Designing a minibinder for a Streptomyces primase/polymerase domain protein

The starting design is a helical minibinder of 92 residues that rests mainly on its fifth helix, supported by helices 2 and 4 and a loop. Its target is a DNA primase/polymerase bifunctional N-terminal domain-containing protein from Streptomyces, possibly just one domain of it.

Starting design: MSLEEFIEVGERILSDPEFREDGKRKIRAFFPEEAEDEEILERILEELIGNVREEGKERHKRFPDMTEEQIEDLLDQLAFLFLGLLWRRVKR

Target: MHATITAETWLAEADPDGGHAARWLRAARLVVLPLGRRWCAVMAPAHDGLAAAAGVQGPTIHDPVGRSVFFLVPVATPWADDLGTRLLGEGHWLTVPSPSVLEPPGSYWISPPDGSGLLVDPVRLHAALAARHSGGRS

Backbone model:
């Protein structure tokens, strides 16, 4: 696919210096990006996050070392930091793999970005996480 | 904060035993066979710490107004970055 932008280019644009971020992605297949400029992330404990990932669409990262799942959500997403989760935005950082990294070790995409700009819908995400907790699982 | 203040905060974080033990946990996750040798584990950790220190200073130039909590978050993420880089160069 050679549409207007690639998934890698879309990721790199989260950094104010997209060329710098793109060089890291190409050289290391990994980059540390600032949150809050183009998108934010909801961090969930891995067990809950993996279960919720099946019920949402959009870019989703599993970090097995940190035992966390990250859902990329719009900037200015309202989030209550409930259900064991936390919104990470401006002032925070996230290490993300190249869109082609789909398995461990280290962080990998459960659902990679595709360059379209699609992000996880925070209302559906919260519902998926809440359904897990109200089902008596913890 | 100034670069000098950032360096002081960074060195406090990088020397914290809890941060360093978490760094070893990360190394064991990426390099389980190599980490069985404590000397190799310690050498990887010290190289990791050095890389994180230097890249942290570069990030401070672009983002000078981080809190101490945000600096710790940055340094933790940089540790993942440099381990991933090392893994891809060695294991690929």
């Amino acid at each position: 696919m050679h549409a207007t932008i690639t998934a890698e280019t879309w990721l790199a644009e989260a950094d104010p210096d997209g060329g710098h971020a793109a060089r890291w992605l190409r050289a290391a297949r990994l980059v540390v990006l600032p949150l809050g400029r183009r998108w934010c992330a909801v961090m969930a404990p891995a067990h809950d996050g993996l279960a919720a990932a099946a019920g949402v669409q959009g870019p989703t990262i599993h970090d097995p070392v940190g035992r966390s799942v990250f859902f990329l959500v719009p900037v200015a997403t309202p989030w209550a930091d409930d259900l064991g989760t936390r919104l990470l935005g401006e002032g925070h950082w996230l290490t993300v793999p190249s869109p082609s990294v789909l398995e461990p070790p280290g962080s990998y995409w459960i659902s990679p970005p595709d360059g379209s700009g699609l992000l996880v819908d925070p209302v559906r995400l919260h519902a998926a996480l809440a359904a897990r907790h109200s089902g008596g699982r913890s | 904060m100034s670069l000098e203040e950032f360096i002081e905060v960074g060195e406090r974080i990088l020397s914290d035993p809890e941060f360093r033990e978490d760094g070893k946990r990360k190394i064991r996750a990426f390099f389980p066979e190599e980490a069985e040798d404590e000397e190799i584990l310690e050498r990887i950790l010290e190289e990791l710490i050095g890389n994180v220190r230097e890249e942290g200073k570069e990030r401070h130039k672009r983002f000078p107004d981080m809190t101490e909590e945000q600096i710790e978050d940055l340094l933790d993420q940089l540790a993942f970055l440099f381990l991933g880089l090392l893994w891809r160069r060695v294991k690929r």

Binder helix 5 lies across the target's strand residues Val32, Trp93 and Thr95 and reaches its helical residues Trp24 and Ala28. Helix 4 and the following loop meet target Asp15, Pro16, Val32 and Trp93, while helix 2 touches the target's loops at Val65 and Gly106. All structures and binding changes here are computed predictions, not laboratory measurements. Mutations are always in the binder, and each round begins from the running best, initially the starting design.

Round 1. Problem: What does p.Arg88Asp, a charge reversal in helix 5, do?

Solution: The design ranks about the same, and the mutation is not kept. Arg88 hydrogen-bonds to the backbone of target Ala28 but sits near the like charge of target Arg29. Aspartate trades that bond and the arginine's packing for a salt bridge to Arg29, and the effects may cancel.

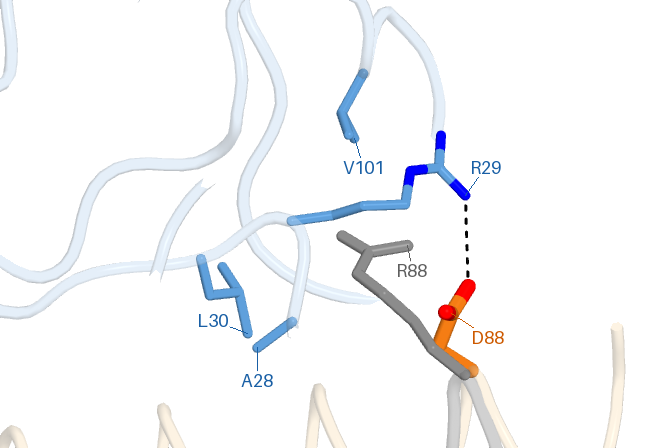
The p.Arg88Asp site, with the old side chain gray, the new one orange and target residues, including Ala28 and Arg29, blue. The close-ups each come from a single predicted structure, whose polar contacts are dashed; a bond that most other predictions lack is treated as absent in the text.

Round 2. Problem: How does p.Phe30Gln in helix 2 fare?

Solution: It ranks worse. Phe30 lies against target Gly106, whereas glutamine only grazes target Val65. Glycine leaves its backbone open to a flat ring, and a flexible polar group probably covers it less well.

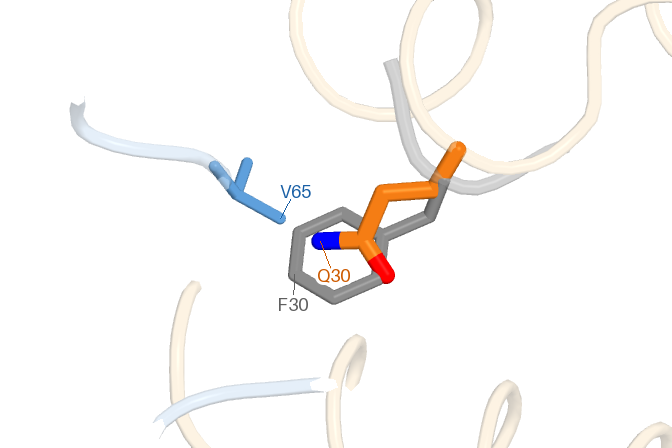
The p.Phe30Gln site near target Val65, with the old binder laid onto the new pose.

Round 3. Problem: What follows from pairing p.Arg62Lys in helix 4 with p.Leu74Phe in helix 5?

Solution: The pair gives a predicted loss. Position 62 switches its salt bridge from target Asp15 to Asp17, and binder Arg59 takes up Asp15. Phe74 keeps the contact with target Trp93 and adds Val32, which binder Arg59 and Leu78 stop packing against. The ring may crowd its neighbours, but neither mutation is tested alone.

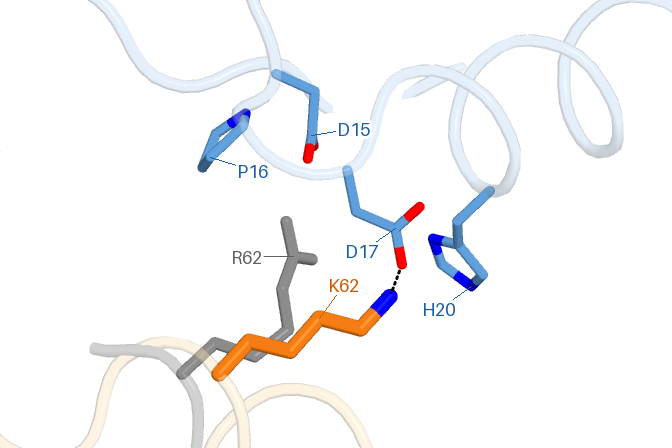
The p.Arg62Lys site with target Asp15 and Asp17.

Round 4. Problem: Where does p.Phe80His in helix 5 place the design?

Solution: It ranks better and becomes the running best. Phenylalanine touches target Val65 and Thr95, while histidine touches Thr95 and Ser107. A smaller, polar ring plausibly suits these two hydroxyl-bearing neighbours.

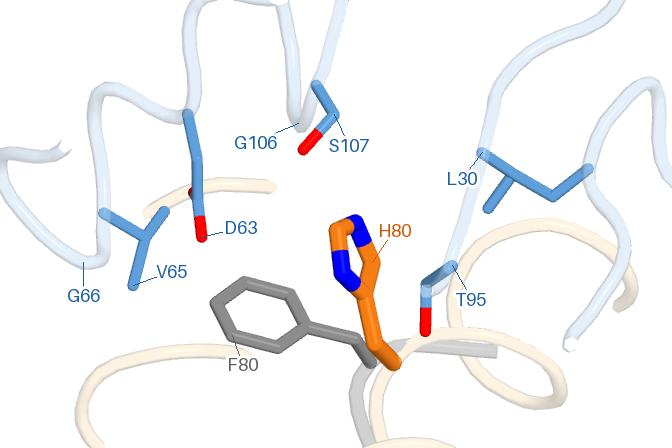
The p.Phe80His site among target Val65, Thr95 and Ser107.

Round 5. Problem: What is the effect of p.Glu69Tyr, early in helix 5?

Solution: The ranking hardly moves, so Glu69 stays. Glutamate only brushes target Arg86, and tyrosine settles against target His92. An added ring contact at this apparently peripheral site seems to count for little.

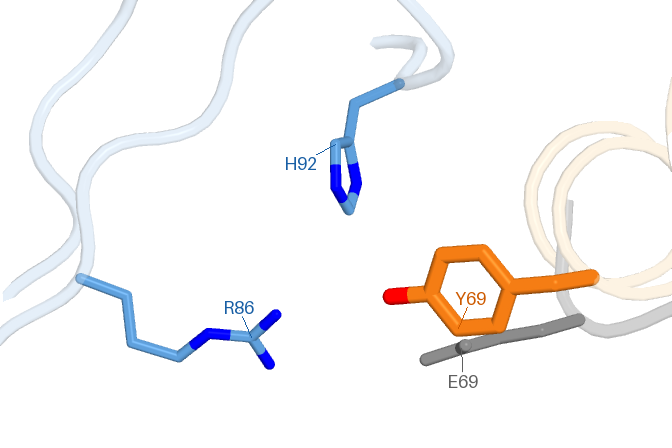
The p.Glu69Tyr site with target Arg86 and His92.

Round 6. Problem: How do p.Arg59Val in helix 4 and p.Gln77Ile in helix 5 perform together?

Solution: They bring a large predicted loss. Valine still touches target Trp93 but lacks arginine's hydrogen bond to the backbone of target Val32. Isoleucine packs along the target's strands and keeps its main-chain bond to target Thr95, but cannot make glutamine's side-chain bonds to that residue. Losing these polar links is the likely cost, though each mutation's share is unknown.

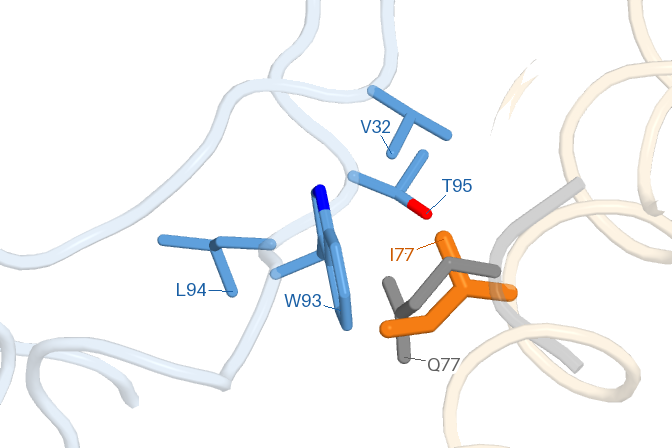
The p.Gln77Ile site with target Val32, Trp93, Leu94 and Thr95.

Round 7. Problem: What happens when p.Phe30Lys puts a positive charge in helix 2?

Solution: The design ranks far worse. In the running best, Phe30 covers target Pro105 and Gly106, while lysine scarcely reaches Gly106. Binder Arg25 and His80 also lose packing against target Val65 and Ser107, respectively, suggesting that the ring helps seat this whole region.

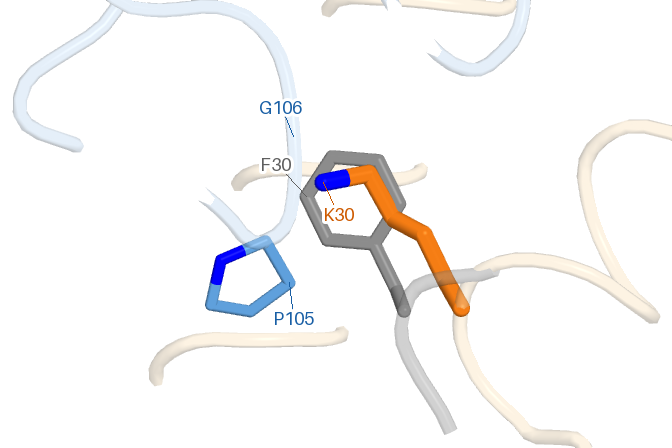
The p.Phe30Lys site beside target Pro105 and Gly106.

Round 8. Problem: How does the design respond to p.Glu55Ile in helix 4?

Solution: A large predicted loss follows. Glu55 only skims target His20 and Trp24. Isoleucine packs against Trp24, but binder Phe82 loses its own contact with that ring, and binder Arg25 no longer packs against target Val65. The new contact may come at the price of disturbing established ones.

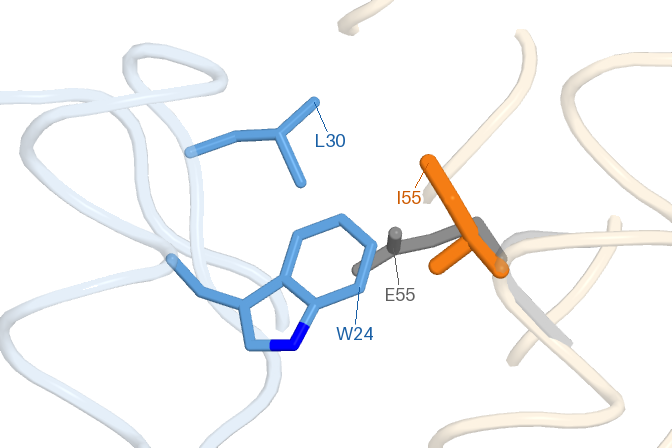
The p.Glu55Ile site near target Trp24 and Leu30, with the old binder laid onto the new pose.

Round 9. Problem: What about a smaller side chain there, with p.Glu55Ala?

Solution: This ranks worse, and Glu55 remains. Alanine makes no lasting target contact, and binder Leu78 loses target Val32. Since both nonpolar replacements rank lower, glutamate's charge or polarity may matter, although its sparse contacts do not show how.

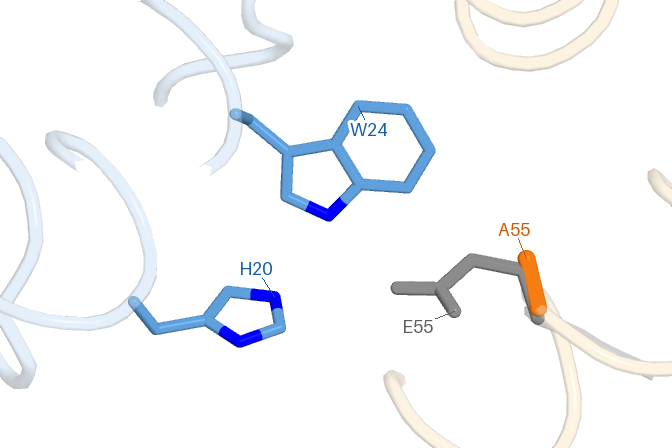
The p.Glu55Ala site with target His20 and Trp24.

Round 10. Problem: What happens when p.Phe30Glu puts a negative charge in helix 2?

Solution: The result is a predicted loss. Glutamate rests against target Val65 and leaves target Pro105 and Gly106. Binder His80 swaps packing for a hydrogen bond at target Ser107. With glutamine and both charges ranking lower, position 30 appears to prefer a nonpolar side chain.

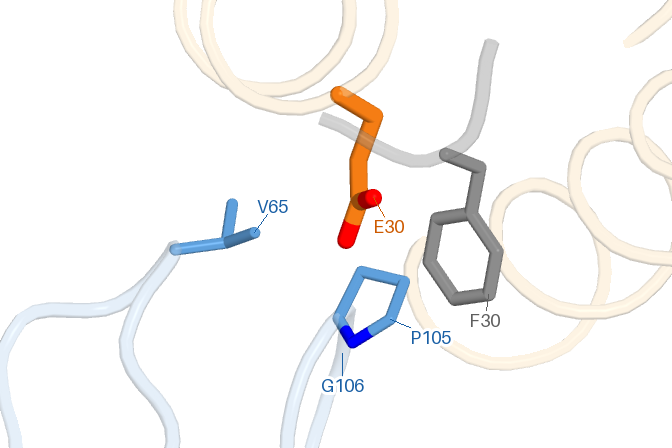
The p.Phe30Glu site with target Val65, Pro105 and Gly106.

Round 11. Problem: How does p.Phe82Tyr in helix 5 compare with the running best?

Solution: The two rank about level, and Phe82 is retained. Either ring lies against target Trp24, so the extra hydroxyl seems to be tolerated without contributing anything.

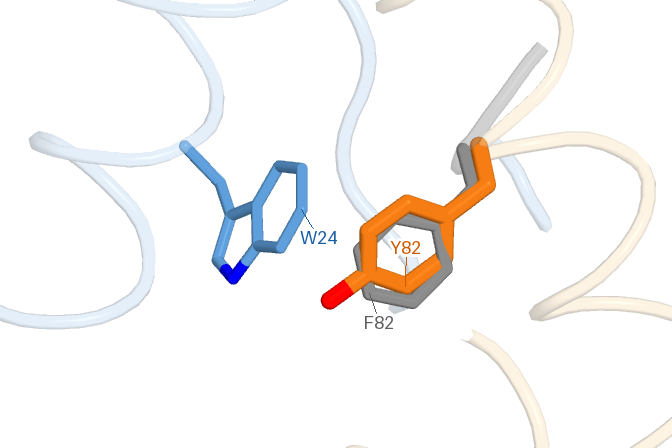
The p.Phe82Tyr site beside target Trp24.

Round 12. Problem: What do p.Leu81Pro and p.Gly84Pro, both in helix 5, do?

Solution: Together they rank far worse. Pro81 keeps leucine's contacts with target Trp24, Leu30 and Val32 but loses Val31, and Pro84 gains packing against target Ala28. In helix 2, Arg25 lets go of target Val65 and Phe30 of target Pro105. Proline lacks the amide hydrogen that helical bonding needs, so a distorted helix 5 may unsettle the wider interface.

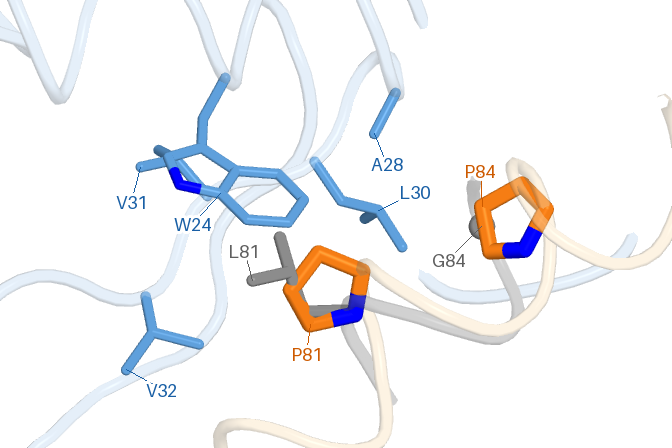
The p.Leu81Pro and p.Gly84Pro sites with target Trp24, Ala28, Leu30 and Val32.

Round 13. Problem: What comes of combining p.Gln77Met and p.Arg88Ile in helix 5?

Solution: The combination ranks worse. Ile88 removes the like-charge pairing with target Arg29 and packs against it and target Ala28. Met77 retains the main-chain bond to target Thr95 but gives up the side-chain bonds there, along with packing against target Trp93. As in round 6, the missing glutamine is a plausible cause, but is not isolated.

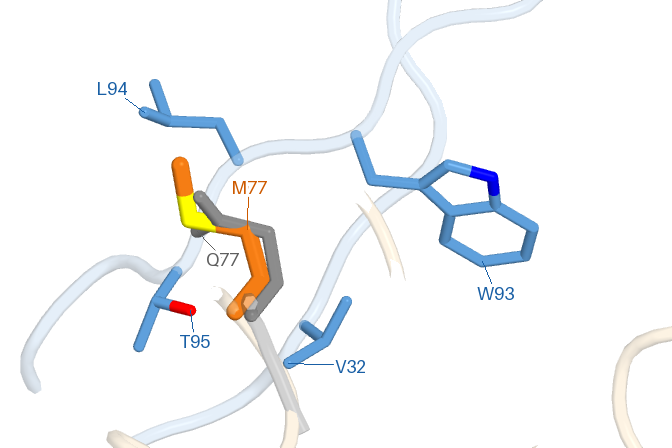
The p.Gln77Met site with target Val32, Trp93, Leu94 and Thr95.

Round 14. Problem: Where do p.Gln77Phe and p.His80Arg, a helical turn apart, leave the design?

Solution: The predicted loss is large. Arg80 forms a salt bridge with target Asp63 in place of histidine's packing against target Thr95 and Ser107. Phe77 reaches target Phe70 but has no side-chain hydrogen bonds to offer Thr95. Either mutation could be responsible, and the new contacts apparently fail to replace the old.

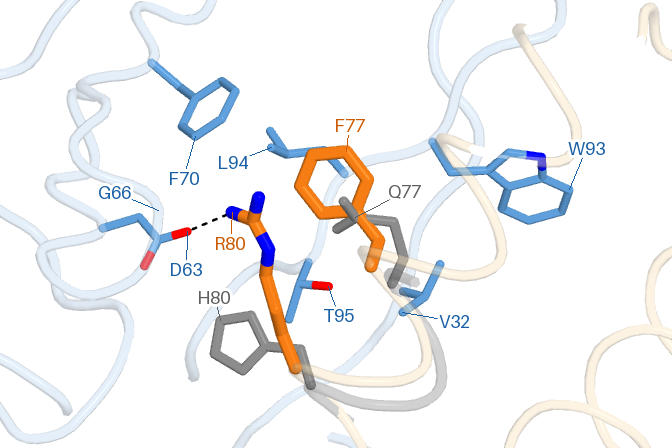
The p.Gln77Phe and p.His80Arg sites with target Asp63, Phe70 and Thr95.

Round 15. Problem: How does helix 5 fare with p.Leu74Trp and p.Phe82Gly?

Solution: This variant ranks far worse. Trp74 touches target Trp93 just as leucine does, while Gly82 gives up target Trp24. Binder Arg25 also loses target Val65, and binder Arg59 loses target Trp93. Lost aromatic packing, glycine's flexibility and tryptophan's bulk could each contribute.

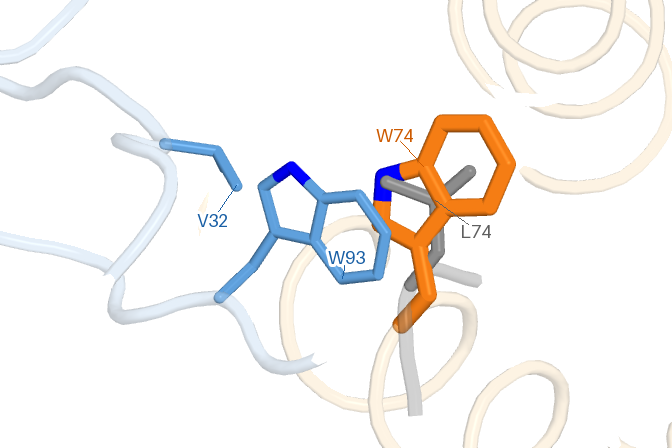
The p.Leu74Trp site with target Val32 and Trp93.

Round 16. Problem: What do p.Leu81Ala and p.Leu85Ala, on successive turns of helix 5, do?

Solution: They give a predicted gain, and both join His80 in the running best. Leu81 packs against target Trp24, Leu30, Val31 and Val32, a surface Ala81 only grazes. Ala85 keeps target Ala28 but loses Trp24, and binder Arg62 gains packing against target Asp17. The contacts do not readily explain the gain. Small, helix-favoring alanines may let the binder settle more comfortably, but neither can be credited alone.

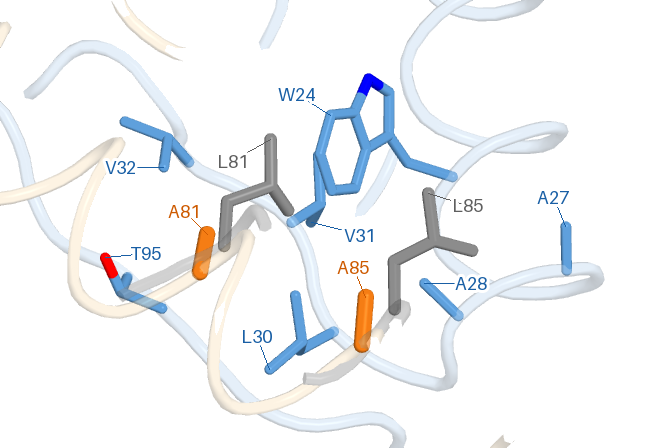
The p.Leu81Ala and p.Leu85Ala sites with target Trp24, Ala28, Leu30 and Val32.

Round 17. Problem: What is the effect of p.Phe30Leu in helix 2?

Solution: The ranking is essentially unchanged, so Phe30 stays. Leucine keeps target Pro105 and exchanges target Gly106 for Val65. Set beside the polar replacements, this suggests that the site needs hydrophobic surface more than an aromatic ring.

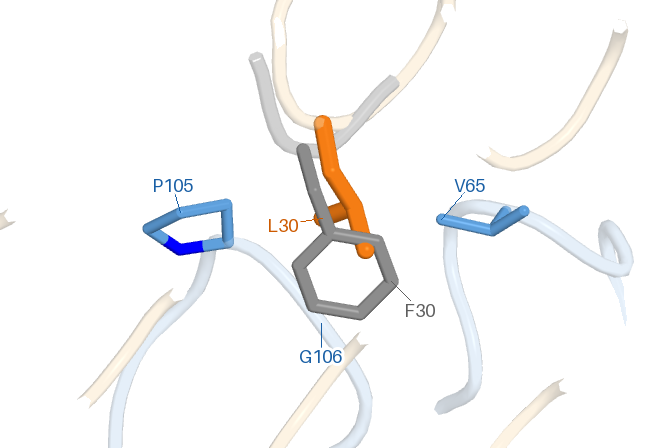
The p.Phe30Leu site with target Val65, Pro105 and Gly106.

Round 18. Problem: How does p.Arg88Asp fare on the present running best?

Solution: It ranks better and is carried forward. Arg88 touches target Val101 and Arg29, bringing positive charges together. Aspartate both packs against Arg29 and forms a salt bridge with it, and binder Phe30 gains target Val65. Unlike in round 1, the arginine has no hydrogen bond to target Ala28 to lose, which may be why the same mutation now helps.

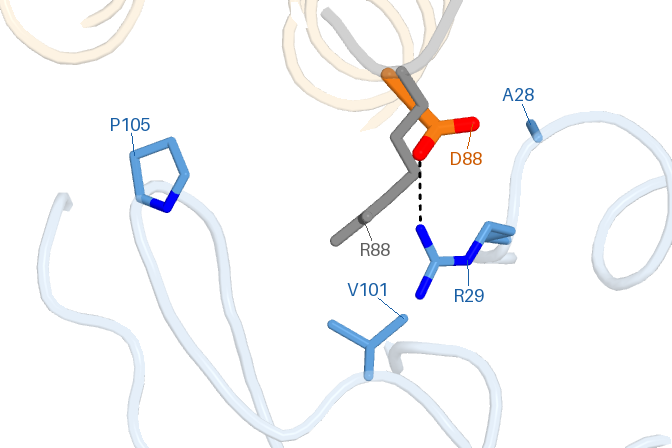
The p.Arg88Asp site with target Ala28, Arg29 and Val101.

Round 19. Problem: What does p.Ala29Gln in helix 2 do?

Solution: It brings a predicted loss, and Ala29 is kept. Both side chains touch target Val65. Elsewhere, binder Arg59 gains target Trp93 and binder Gln77 loses target Leu94. The longer side chain may nudge the binder's position, but the contacts give no clear cause.

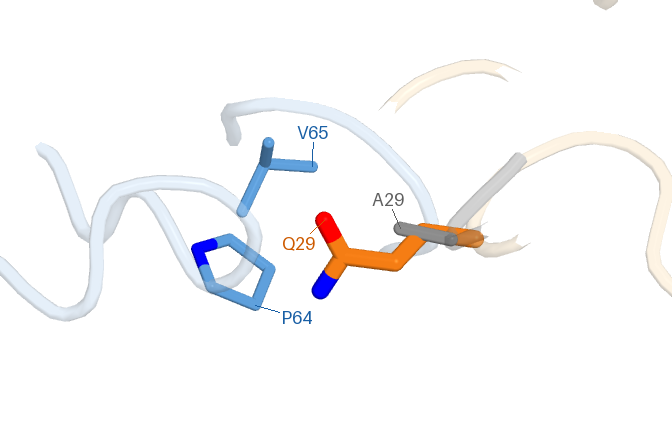
The p.Ala29Gln site beside target Pro64 and Val65.

The best design overall is that of round 18, carrying p.Phe80His, p.Leu81Ala, p.Leu85Ala and p.Arg88Asp. It ranks far better than the start, and its interface is predicted with confidence.

Final design: MSLEEFIEVGERILSDPEFREDGKRKIRAFFPEEAEDEEILERILEELIGNVREEGKERHKRFPDMTEEQIEDLLDQLAHAFLGALWDRVKR

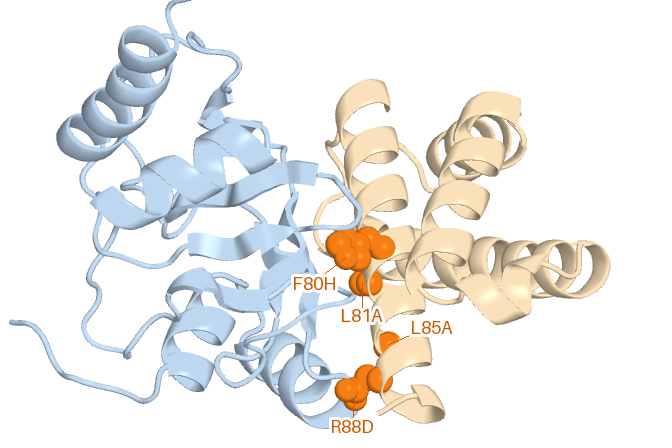
The whole final complex, with the target pale blue, the binder pale orange and side chains that differ from the start as orange spheres.

What does this target want from a binder? The predictions favor hydrogen bonds to its strands, surrounded by nonpolar packing. Binder Gln77 bonds to target Thr95, Arg59 to the backbone of target Val32, and Asp73 to the backbone of target Trp93. Every variant lacking Gln77 ranks lower, though each carries a second mutation. Around this center, binder Phe63, Met66 and Leu74 cover target Trp93, and an aromatic ring at binder position 82 meets target Trp24.

Elsewhere on the binder, the predictions favor phenylalanine or leucine at 30 against target Pro105, histidine at 80, alanines at 81 and 85 together and, with those in place, aspartate at 88 opposite target Arg29. They also favor keeping Ala29 and Glu55. They disfavor polar or charged residues at 30, nonpolar ones at 55, and the combinations that introduce proline or glycine into helix 5. Extra contact alone is a poor guide, especially when it displaces existing packing or hydrogen bonds.